The target was the YjbR protein from Actinomycetes.

Target sequence: MSATGDDVRAYALSLAETSEQFAWGMPIFRVAGKLFLTLPENETSMAVRCPAVDRDELVVAEPEKFWIAAHEANNPWVRVRLAALDDRDELEAIVLDSWRQAAPRHLLDDAE

Starting nanobody (VHH) sequence: EVQLAESGGGLVEPGGSLRLSCAASGRTSSIIGMGWGRQAPGKQRELVATISADGYIKYVDSVKGRFTISRDNAKNTVYLQMNSLKPEDTAVYYCNAGYWESDDLIKESWGQGTQVTVSS

This is the structural model for those sequences.
């Protein structure tokens, strides 16, 4: 699919206690105040929380979808090229996984 | 951590110009982006001009065409060139940065603020 920043925004804002703020040259998204998602590069990509081991595996396996920005190399953070995503389920899974890494426990416990 | 030192505020007549500067120090390689916010008396602080580490720039509509943000990466300094100033631009202007404080912690810093007063 040709996913867009609007597709990401719509899904992210459907998640509990999630808000959008404009800062640092891009939209940023927080869950209960904690950053988990940005839409850099005029919303042609997204950046999400991703543990370093998992990130390195994704970049090797699917370099057309995932890469590491130089200033983020030491952080558990990965860039995702939106136009390269296969479908909406993939987009939502990536965003939700990042949200779960930042969400406070009470939101995770409610999900059963 | 990232520390911000800003300067350049002052008193100017409507239609005039000012240039604000903000020098970043500390772990500047961890900066996600920087910007300028302002707070007028009785109002909430709002970001008006921002620039990402990737070089992408965004302004609020009220300052487009009049304000220009720029960055000197060699000096870790951002500038705000403010032209065609109006009385409604009167505010304390704050430098802002987002950055990685540690491997998994993202923080935001604000400078001490510099007063800009535009009065006839």
């Amino acid at each position: 699919m040709s996913a867009t920043g609007d597709d990401v925004r719509a899904y992210a804002l459907s998640l509990a206690e999630t808000s959008e703020q404009f800062a640092w040259g891009m939209p940023i998204f927080r869950v209960a105040g904690k950053l988990f998602l940005t839409l850099p590069e005029n919303e042609t990509s997204m950046a999400v929380r991703c543990p370093a081991v998992d990130r390195d595996e994704l970049v090797v396996a699917e370099p057309e979808k995932f890469w590491i920005a130089a200033h983020e190399a030491n952080n558990p953070w990965v860039r995702v090229r939106l136009a390269a995503l296969d479908d909406r389920d993939e987009l939502e899974a990536i965003v939700l996984d990042s949200w779960r890494q930042a969400a406070p426990r009470h939101l995770l416990d409610d999900a059963e | 951590e990232v520390q911000l030192a800003e300067s350049g505020g002052g008193l100017v007549e409507p239609g005039g110009s000012l240039r604000l500067s903000c020098a970043a120090s500390g772990r500047t390689s961890s900066i996600i982006g920087m910007g300028w916010g302002r707070q007028a008396p009785g109002k909430q602080r709002e970001l008006v001009a921002t620039i990402s580490a990737d070089g992408y720039i965004k302004y609020v509509d009220s300052v487009k065409g009049r304000f220009t943000i720029s960055r000197d990466n060699a000096k870790n300094t951002v500038y705000l060139q403010m032209n065609s100033l109006k009385p409604e631009d009167t505010a304390v202007y704050y430098c802002n940065a987002g950055y990685w404080e540690s491997d998994d912690l993202i923080k935001e810093s604000w400078g001490q603020g510099t007063q800009v007063t535009v009065s006839s």

All structures and binding outcomes here are predictions from modeled interfaces, not measurements.

## Round 1: Lys58 to Arg

The binder's Lys58 (numbered sequentially along the chain), a CDR2 residue resting against target Phe22, was changed to Arg. Predicted affinity stayed about the same, so the starting design remained the parent sequence, the best so far and the basis for the next substitution. Arg also rested on Phe22, suggesting that either long, basic side chain could supply this contact.

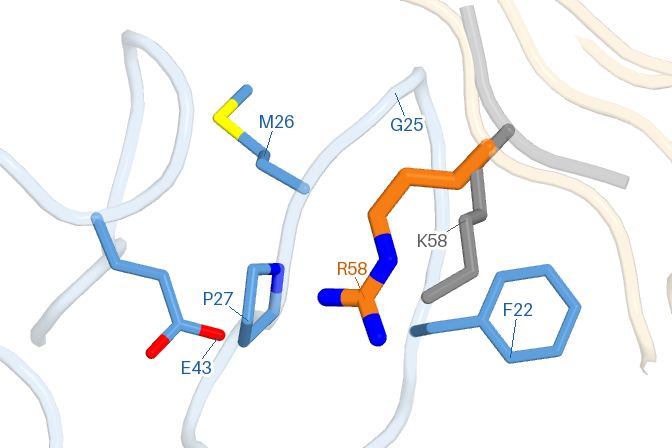
Lys58 to Arg, with the old side chain in gray, the new one in orange and target residues, including Phe22, in blue. Dashes in these pictures mark polar contacts in a single prediction; the text goes by what most predictions agree on, which may be fewer bonds.

## Round 2: Gly98 to Asn

Gly98 in CDR3, which only grazed target Trp24, was replaced with Asn. The variant was predicted to bind far more weakly and was dropped. It could not be placed reliably on the target, perhaps because there was little room for a side chain beside the Trp24 ring.

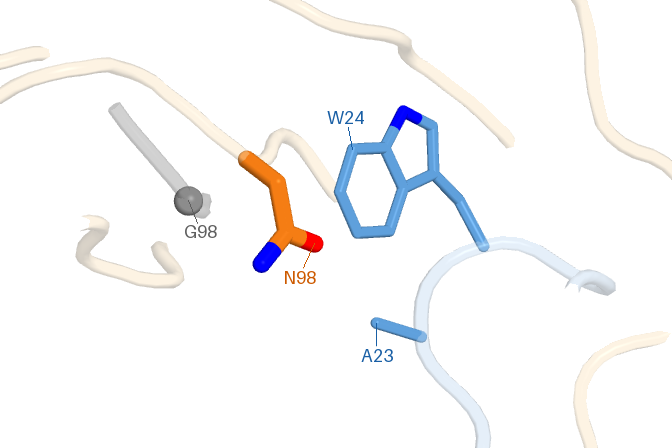
Gly98 to Asn, with target Ala23 and Trp24.

## Round 3: Ser52 to Arg

Ser52 in CDR2 shared a backbone-to-backbone hydrogen bond with target Trp24 and was changed to Arg. Predicted affinity decreased sharply, and Ser was kept.

Arg lay against target Trp24 and Met26 and hydrogen-bonded to the backbone of Trp24 and Gly25, but the binder shifted. CDR3 gained contacts, while binder Leu47 and Thr50 lost theirs with target Ala23. A flexible, charged side chain may have been a poor match for this largely nonpolar patch.

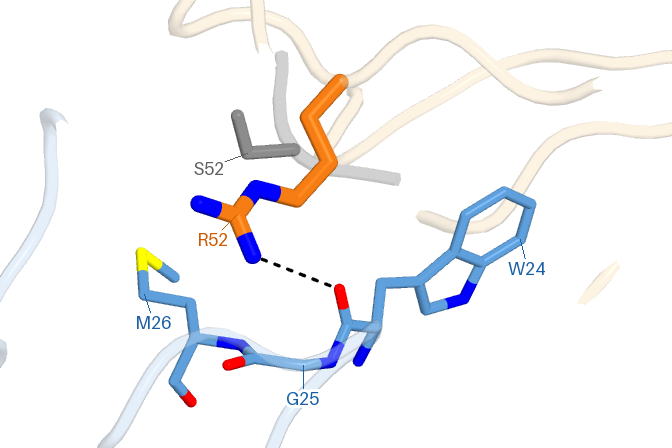
Ser52 to Arg, with target Trp24, Gly25 and Met26.

## Round 4: Glu108 to Trp

Trp was substituted for Glu108, a CDR3 residue that leaned on target Trp24. Predicted affinity was much lower, and the parent sequence stood. No dependable binding pose emerged, so the cause was uncertain, though the bulky ring may not have fit where the slimmer Glu did.

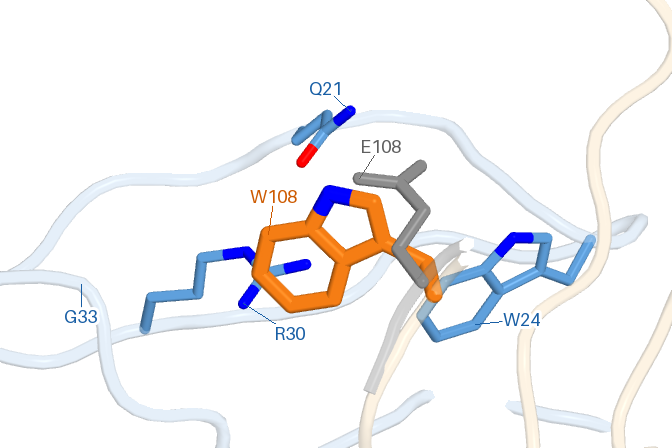
Glu108 to Trp, with the variant overlaid on the parent's pose near target Gln21, Trp24 and Arg30.

## Round 5: Asp103 to Glu

Asp103 in CDR3, linked to target Asn75 by a backbone hydrogen bond, was lengthened to Glu. This design was predicted to bind more tightly and became the parent sequence.

Glu formed a salt bridge with target Arg49 and settled against Asn75 and Pro76. Its extra methylene probably brought the acid within better reach of the arginine. That apparently outweighed losses elsewhere, including the hydrogen bond from binder Trp100 to target Asn75.

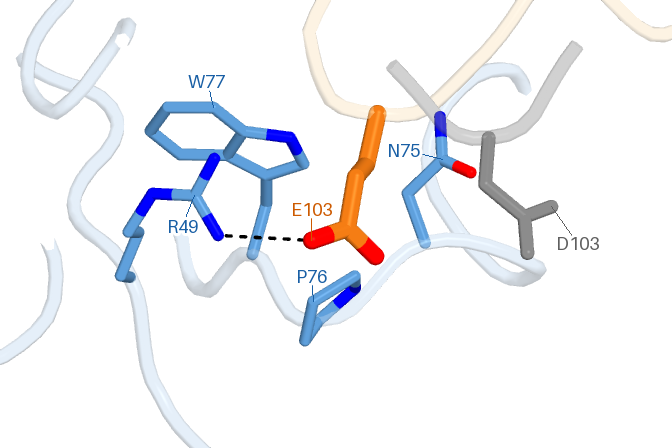
Asp103 to Glu, with the old binder overlaid on the new pose near target Arg49, Asn75, Pro76 and Trp77.

## Round 6: Ile106 to Met

Ile106 in CDR3, which touched target Ala23 in the new parent sequence, was changed to Met. Predicted affinity decreased, so Ile stayed. Met contacted target Leu35 instead, and although the binder picked up contacts elsewhere, the compact, branched Ile probably fit this spot better than a flexible chain.

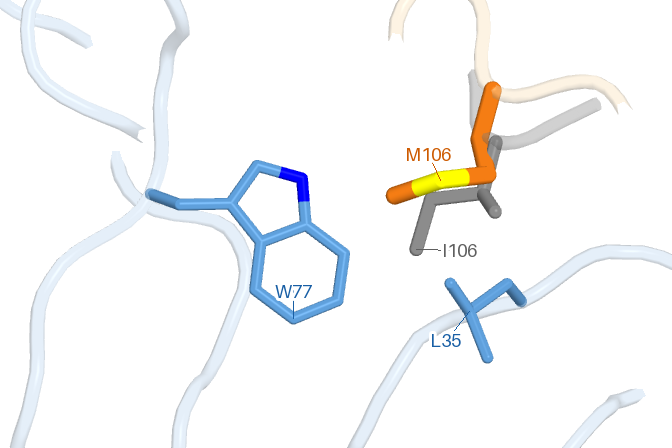
Ile106 to Met, with the old binder overlaid on the new pose near target Leu35 and Trp77.

## Round 7: Gly33 to Thr

Thr replaced Gly33, a CDR1 residue in faint contact with target Trp24. The result was a large decrease in predicted affinity, and the substitution was discarded. Modeling gave no trustworthy pose. A branched side chain may have crowded Trp24 or strained the binder's own backbone.

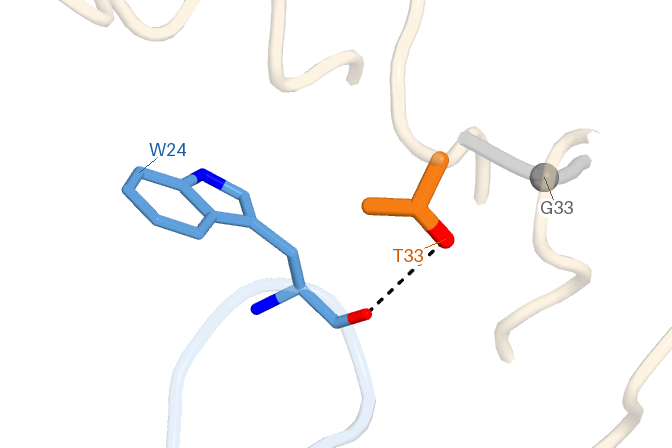
Gly33 to Thr, with target Trp24.

## Round 8: Trp100 to Lys

Trp100 in CDR3 lay across target Leu35, Thr38, Glu72 and Trp77 and was changed to Lys. The variant was predicted to bind much more weakly, and Trp was retained. The complex could not be modeled with confidence. Lys might in principle have paired with Glu72, but its narrow chain probably could not replace the broad indole surface.

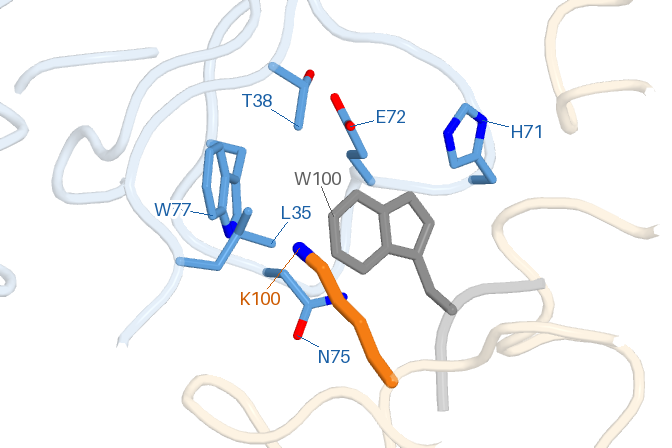
Trp100 to Lys, with target residues including Leu35, Thr38, Glu72 and Trp77.

## Round 9: Ser52 to Trp

Ser52 in CDR2, by now only brushing target Trp24 and Glu41, was changed to Trp. Predicted affinity increased, and the substitution joined Glu103 in the parent sequence.

The indole spread over target Trp24, Met26, Pro40 and Glu41. Elsewhere, binder Ile32 reached target His71, and binder Glu103 gained a backbone hydrogen bond with target Trp77. Given the earlier Arg result, this patch seemed to favor a broad, uncharged ring over size alone.

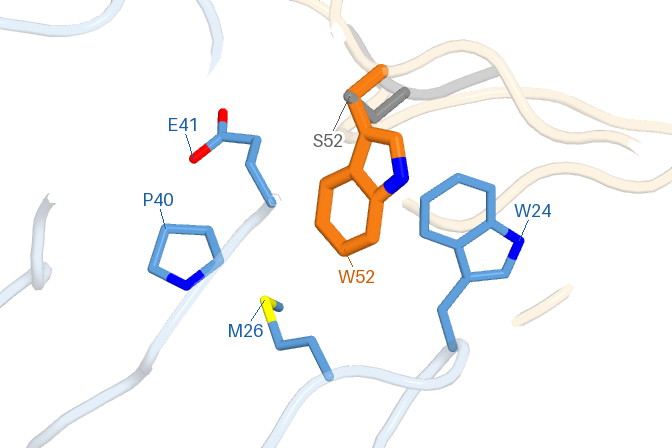
Ser52 to Trp, with target Trp24, Met26, Pro40 and Glu41.

## Round 10: Ile106 to Asn

Ile106 in CDR3, still against target Ala23, was replaced with Asn. Predicted affinity was far lower, and the parent sequence was unchanged. Asn kept the Ala23 contact, but among other rearrangements binder Trp52 lost target Pro40 and binder Trp100 lost target Glu72. Together with the Met result, this suggested that both shape and nonpolar character mattered here.

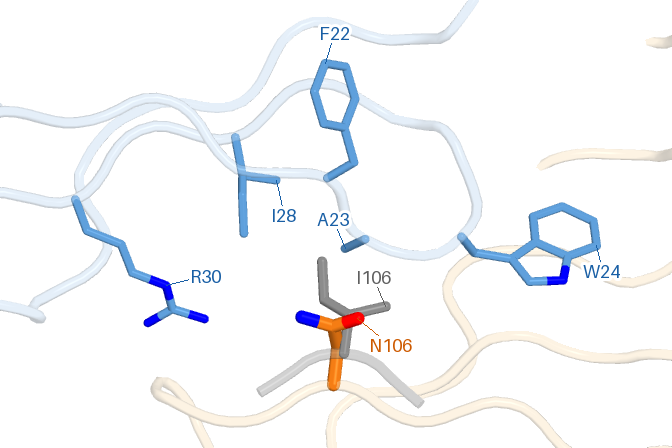
Ile106 to Asn, with the old binder overlaid on the new pose near target Ala23, Trp24, Ile28 and Arg30.

## Round 11: Ile31 to Ser

Ile31 in CDR1 made only glancing contact with target His71 and was changed to Ser. The design was predicted to bind far more weakly and was set aside. Ser grazed His71 much as Ile had, so the contacts did not explain the loss.

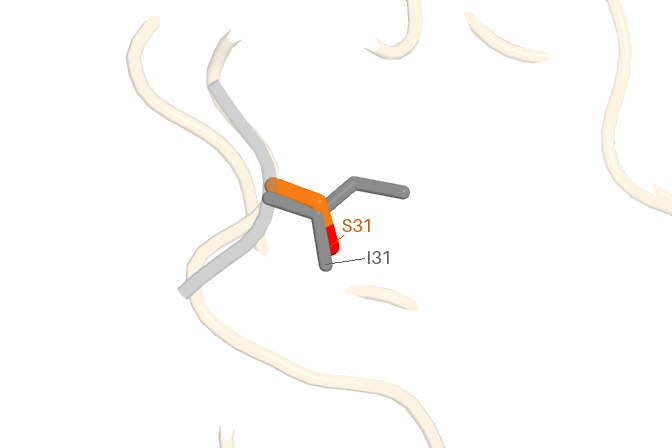
Ile31 to Ser, with no target residue close enough to be drawn.

## Round 12: Gly33 to Asp

Gly33 in CDR1, just touching target Trp24, was this time changed to Asp. Predicted affinity decreased steeply, and Gly was kept. As with Thr, no reliable pose was found. Similar results from two different side chains suggested a need for the small size or backbone freedom of glycine.

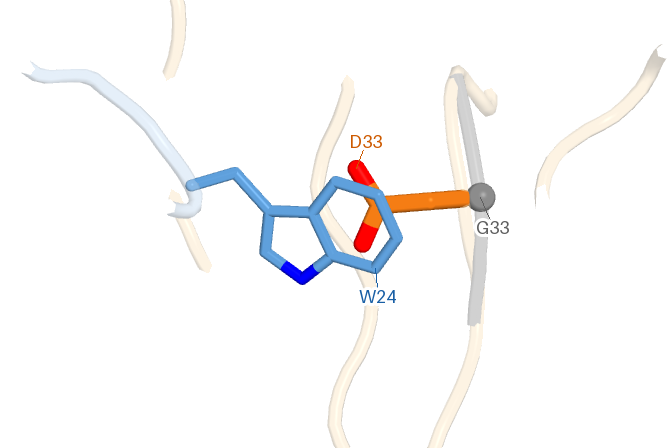
Gly33 to Asp, with the variant overlaid on the parent's pose near target Trp24.

## Round 13: Asp54 to Leu

Asp54 in CDR2 sat against target Glu41, which carries the same charge, and was changed to Leu. Predicted affinity was higher, making this the new parent sequence.

Leu nestled against target Trp67 and His71, while binder Ile32 lost its His71 contact. The gain probably reflected relief of charge repulsion, new nonpolar contact with the two rings, or both. Asp54 had formed a salt bridge with target Arg79 in the starting design, but that pairing was already absent before this round.

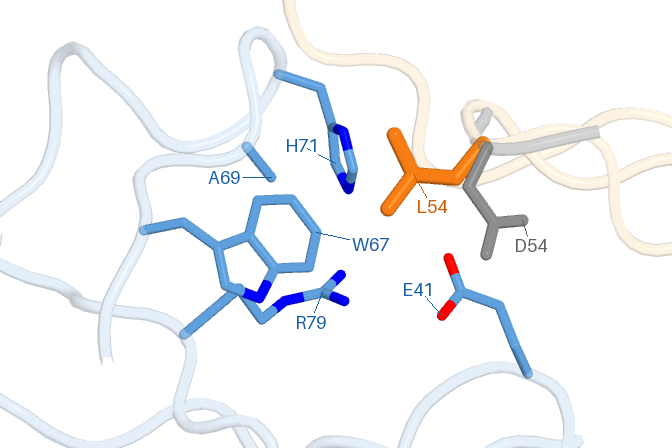
Asp54 to Leu, with target residues including Glu41, Trp67, His71 and Arg79.

## Round 14: Asp104 to Phe

Phe replaced Asp104, a CDR3 residue salt-bridged to target Arg49. Predicted affinity was essentially unchanged, and Asp was retained. Phe lay against target Arg49, Pro76 and Trp77, but the salt bridges from binder positions 103 and 104 both disappeared. The added packing seemed roughly to offset the lost charge pairing.

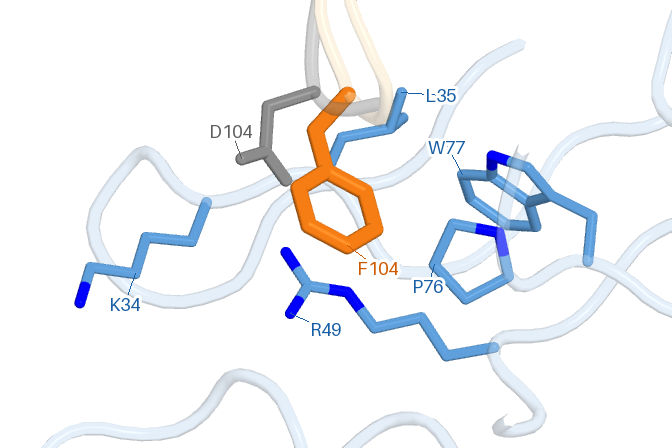
Asp104 to Phe, with target residues including Arg49, Pro76 and Trp77.

## Round 15: Thr28 to Val

Thr28 in CDR1, which had no consistent contact with the target, was changed to Val. The variant was predicted to bind about as tightly as the parent sequence and was not carried forward. Val made no lasting contact either, which probably explained why exchanging a hydroxyl for a methyl mattered little.

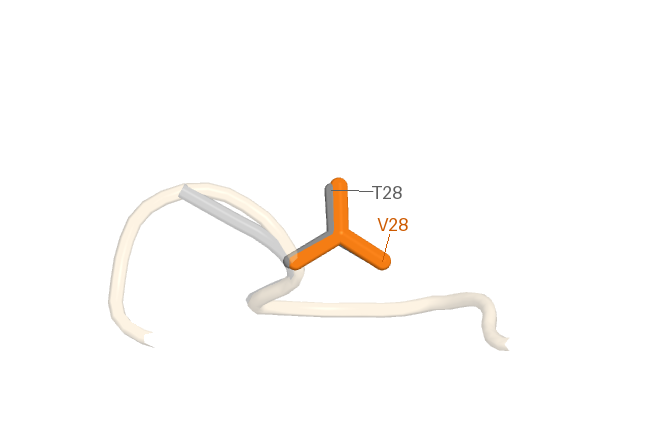
Thr28 to Val, with no target residue near enough to be shown.

## Round 16: Trp52 to Ala

Trp52 in CDR2, covering target Trp24, Met26, Pro40 and Glu41, was changed to Ala. Predicted affinity decreased greatly, so Trp stayed.

Ala made only a backbone-to-backbone hydrogen bond with target Trp24. The binder shifted, regaining some starting contacts while its Trp100 lost target Leu35, Thr38 and Glu72. The large ring at position 52 may therefore also have helped hold CDR3 in place on the target.

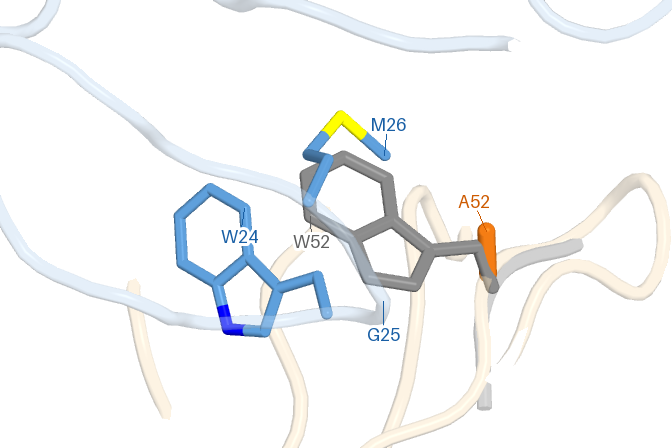
Trp52 to Ala, with the old binder overlaid on the new pose near target Trp24, Gly25 and Met26.

## Round 17: Ser102 to Thr

Ser102 in CDR3 skimmed target Asn75 and was replaced with Thr. Predicted affinity held about level, and the parent sequence was kept. Thr touched Asn75 just as lightly, so the added methyl apparently had little to engage.

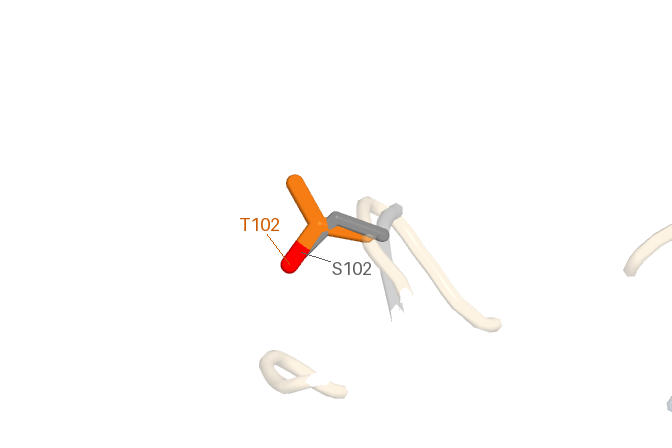
Ser102 to Thr, with no target residue close enough to appear.

## Round 18: Trp52 to Phe

Phe was substituted for Trp52, the CDR2 residue spanning target Trp24, Met26, Pro40 and Glu41. The variant was predicted to bind more weakly and was not adopted. Phe held on to Trp24 and Glu41 but no longer reached Met26 or Pro40. The penalty was milder than with Ala, consistent with a smaller ring covering only part of the patch.

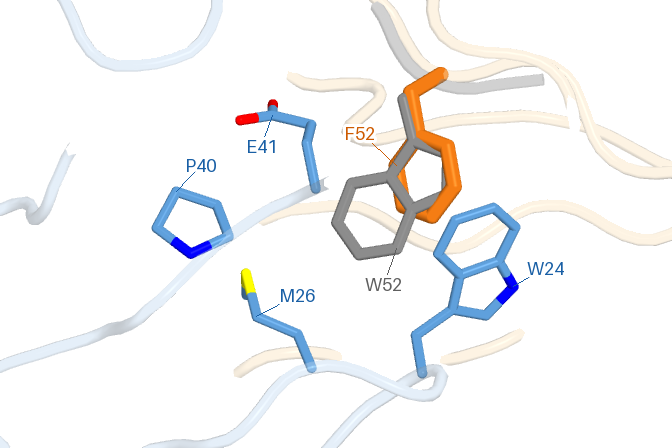
Trp52 to Phe, with target Trp24, Met26, Pro40 and Glu41.

## Final design and target preferences

The best design carried Asp103 to Glu, Ser52 to Trp and Asp54 to Leu. It had a confidently modeled interface and was predicted to bind far more tightly than the starting nanobody.

Final sequence: EVQLAESGGGLVEPGGSLRLSCAASGRTSSIIGMGWGRQAPGKQRELVATIWALGYIKYVDSVKGRFTISRDNAKNTVYLQMNSLKPEDTAVYYCNAGYWESEDLIKESWGQGTQVTVSS

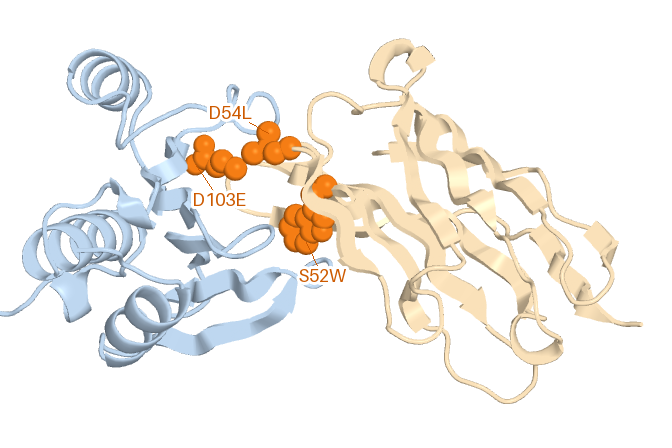
The whole final complex, with the target in pale blue, the binder in pale orange and the side chains that differ from the start as orange spheres.

The predictions favored a binder with two broad aromatic anchors: Trp52 on target Trp24, Met26, Pro40 and Glu41, and Trp100 on target Leu35, Thr38, Glu72 and Trp77. They also favored branched, nonpolar side chains at binder positions 54 and 106, with Leu against target Trp67 and His71 and Ile against target Ala23. Near target Arg49, the longer acid Glu was preferred at binder position 103, while position 104 accepted either Asp or Phe.

Target Trp24 appeared central, surrounded by binder Ile32, Thr50, Trp52, Asn96 and Glu108. The predictions argued against adding bulk near it at binder Gly33, Gly98 or Glu108. They also disfavored a small or charged residue at binder position 52, an acid at 54 beside target Glu41, Lys at 100, a polar residue at 106 and, for unclear reasons, Ser at 31. Conservative substitutions at binder positions 28, 58 and 102 made little predicted difference.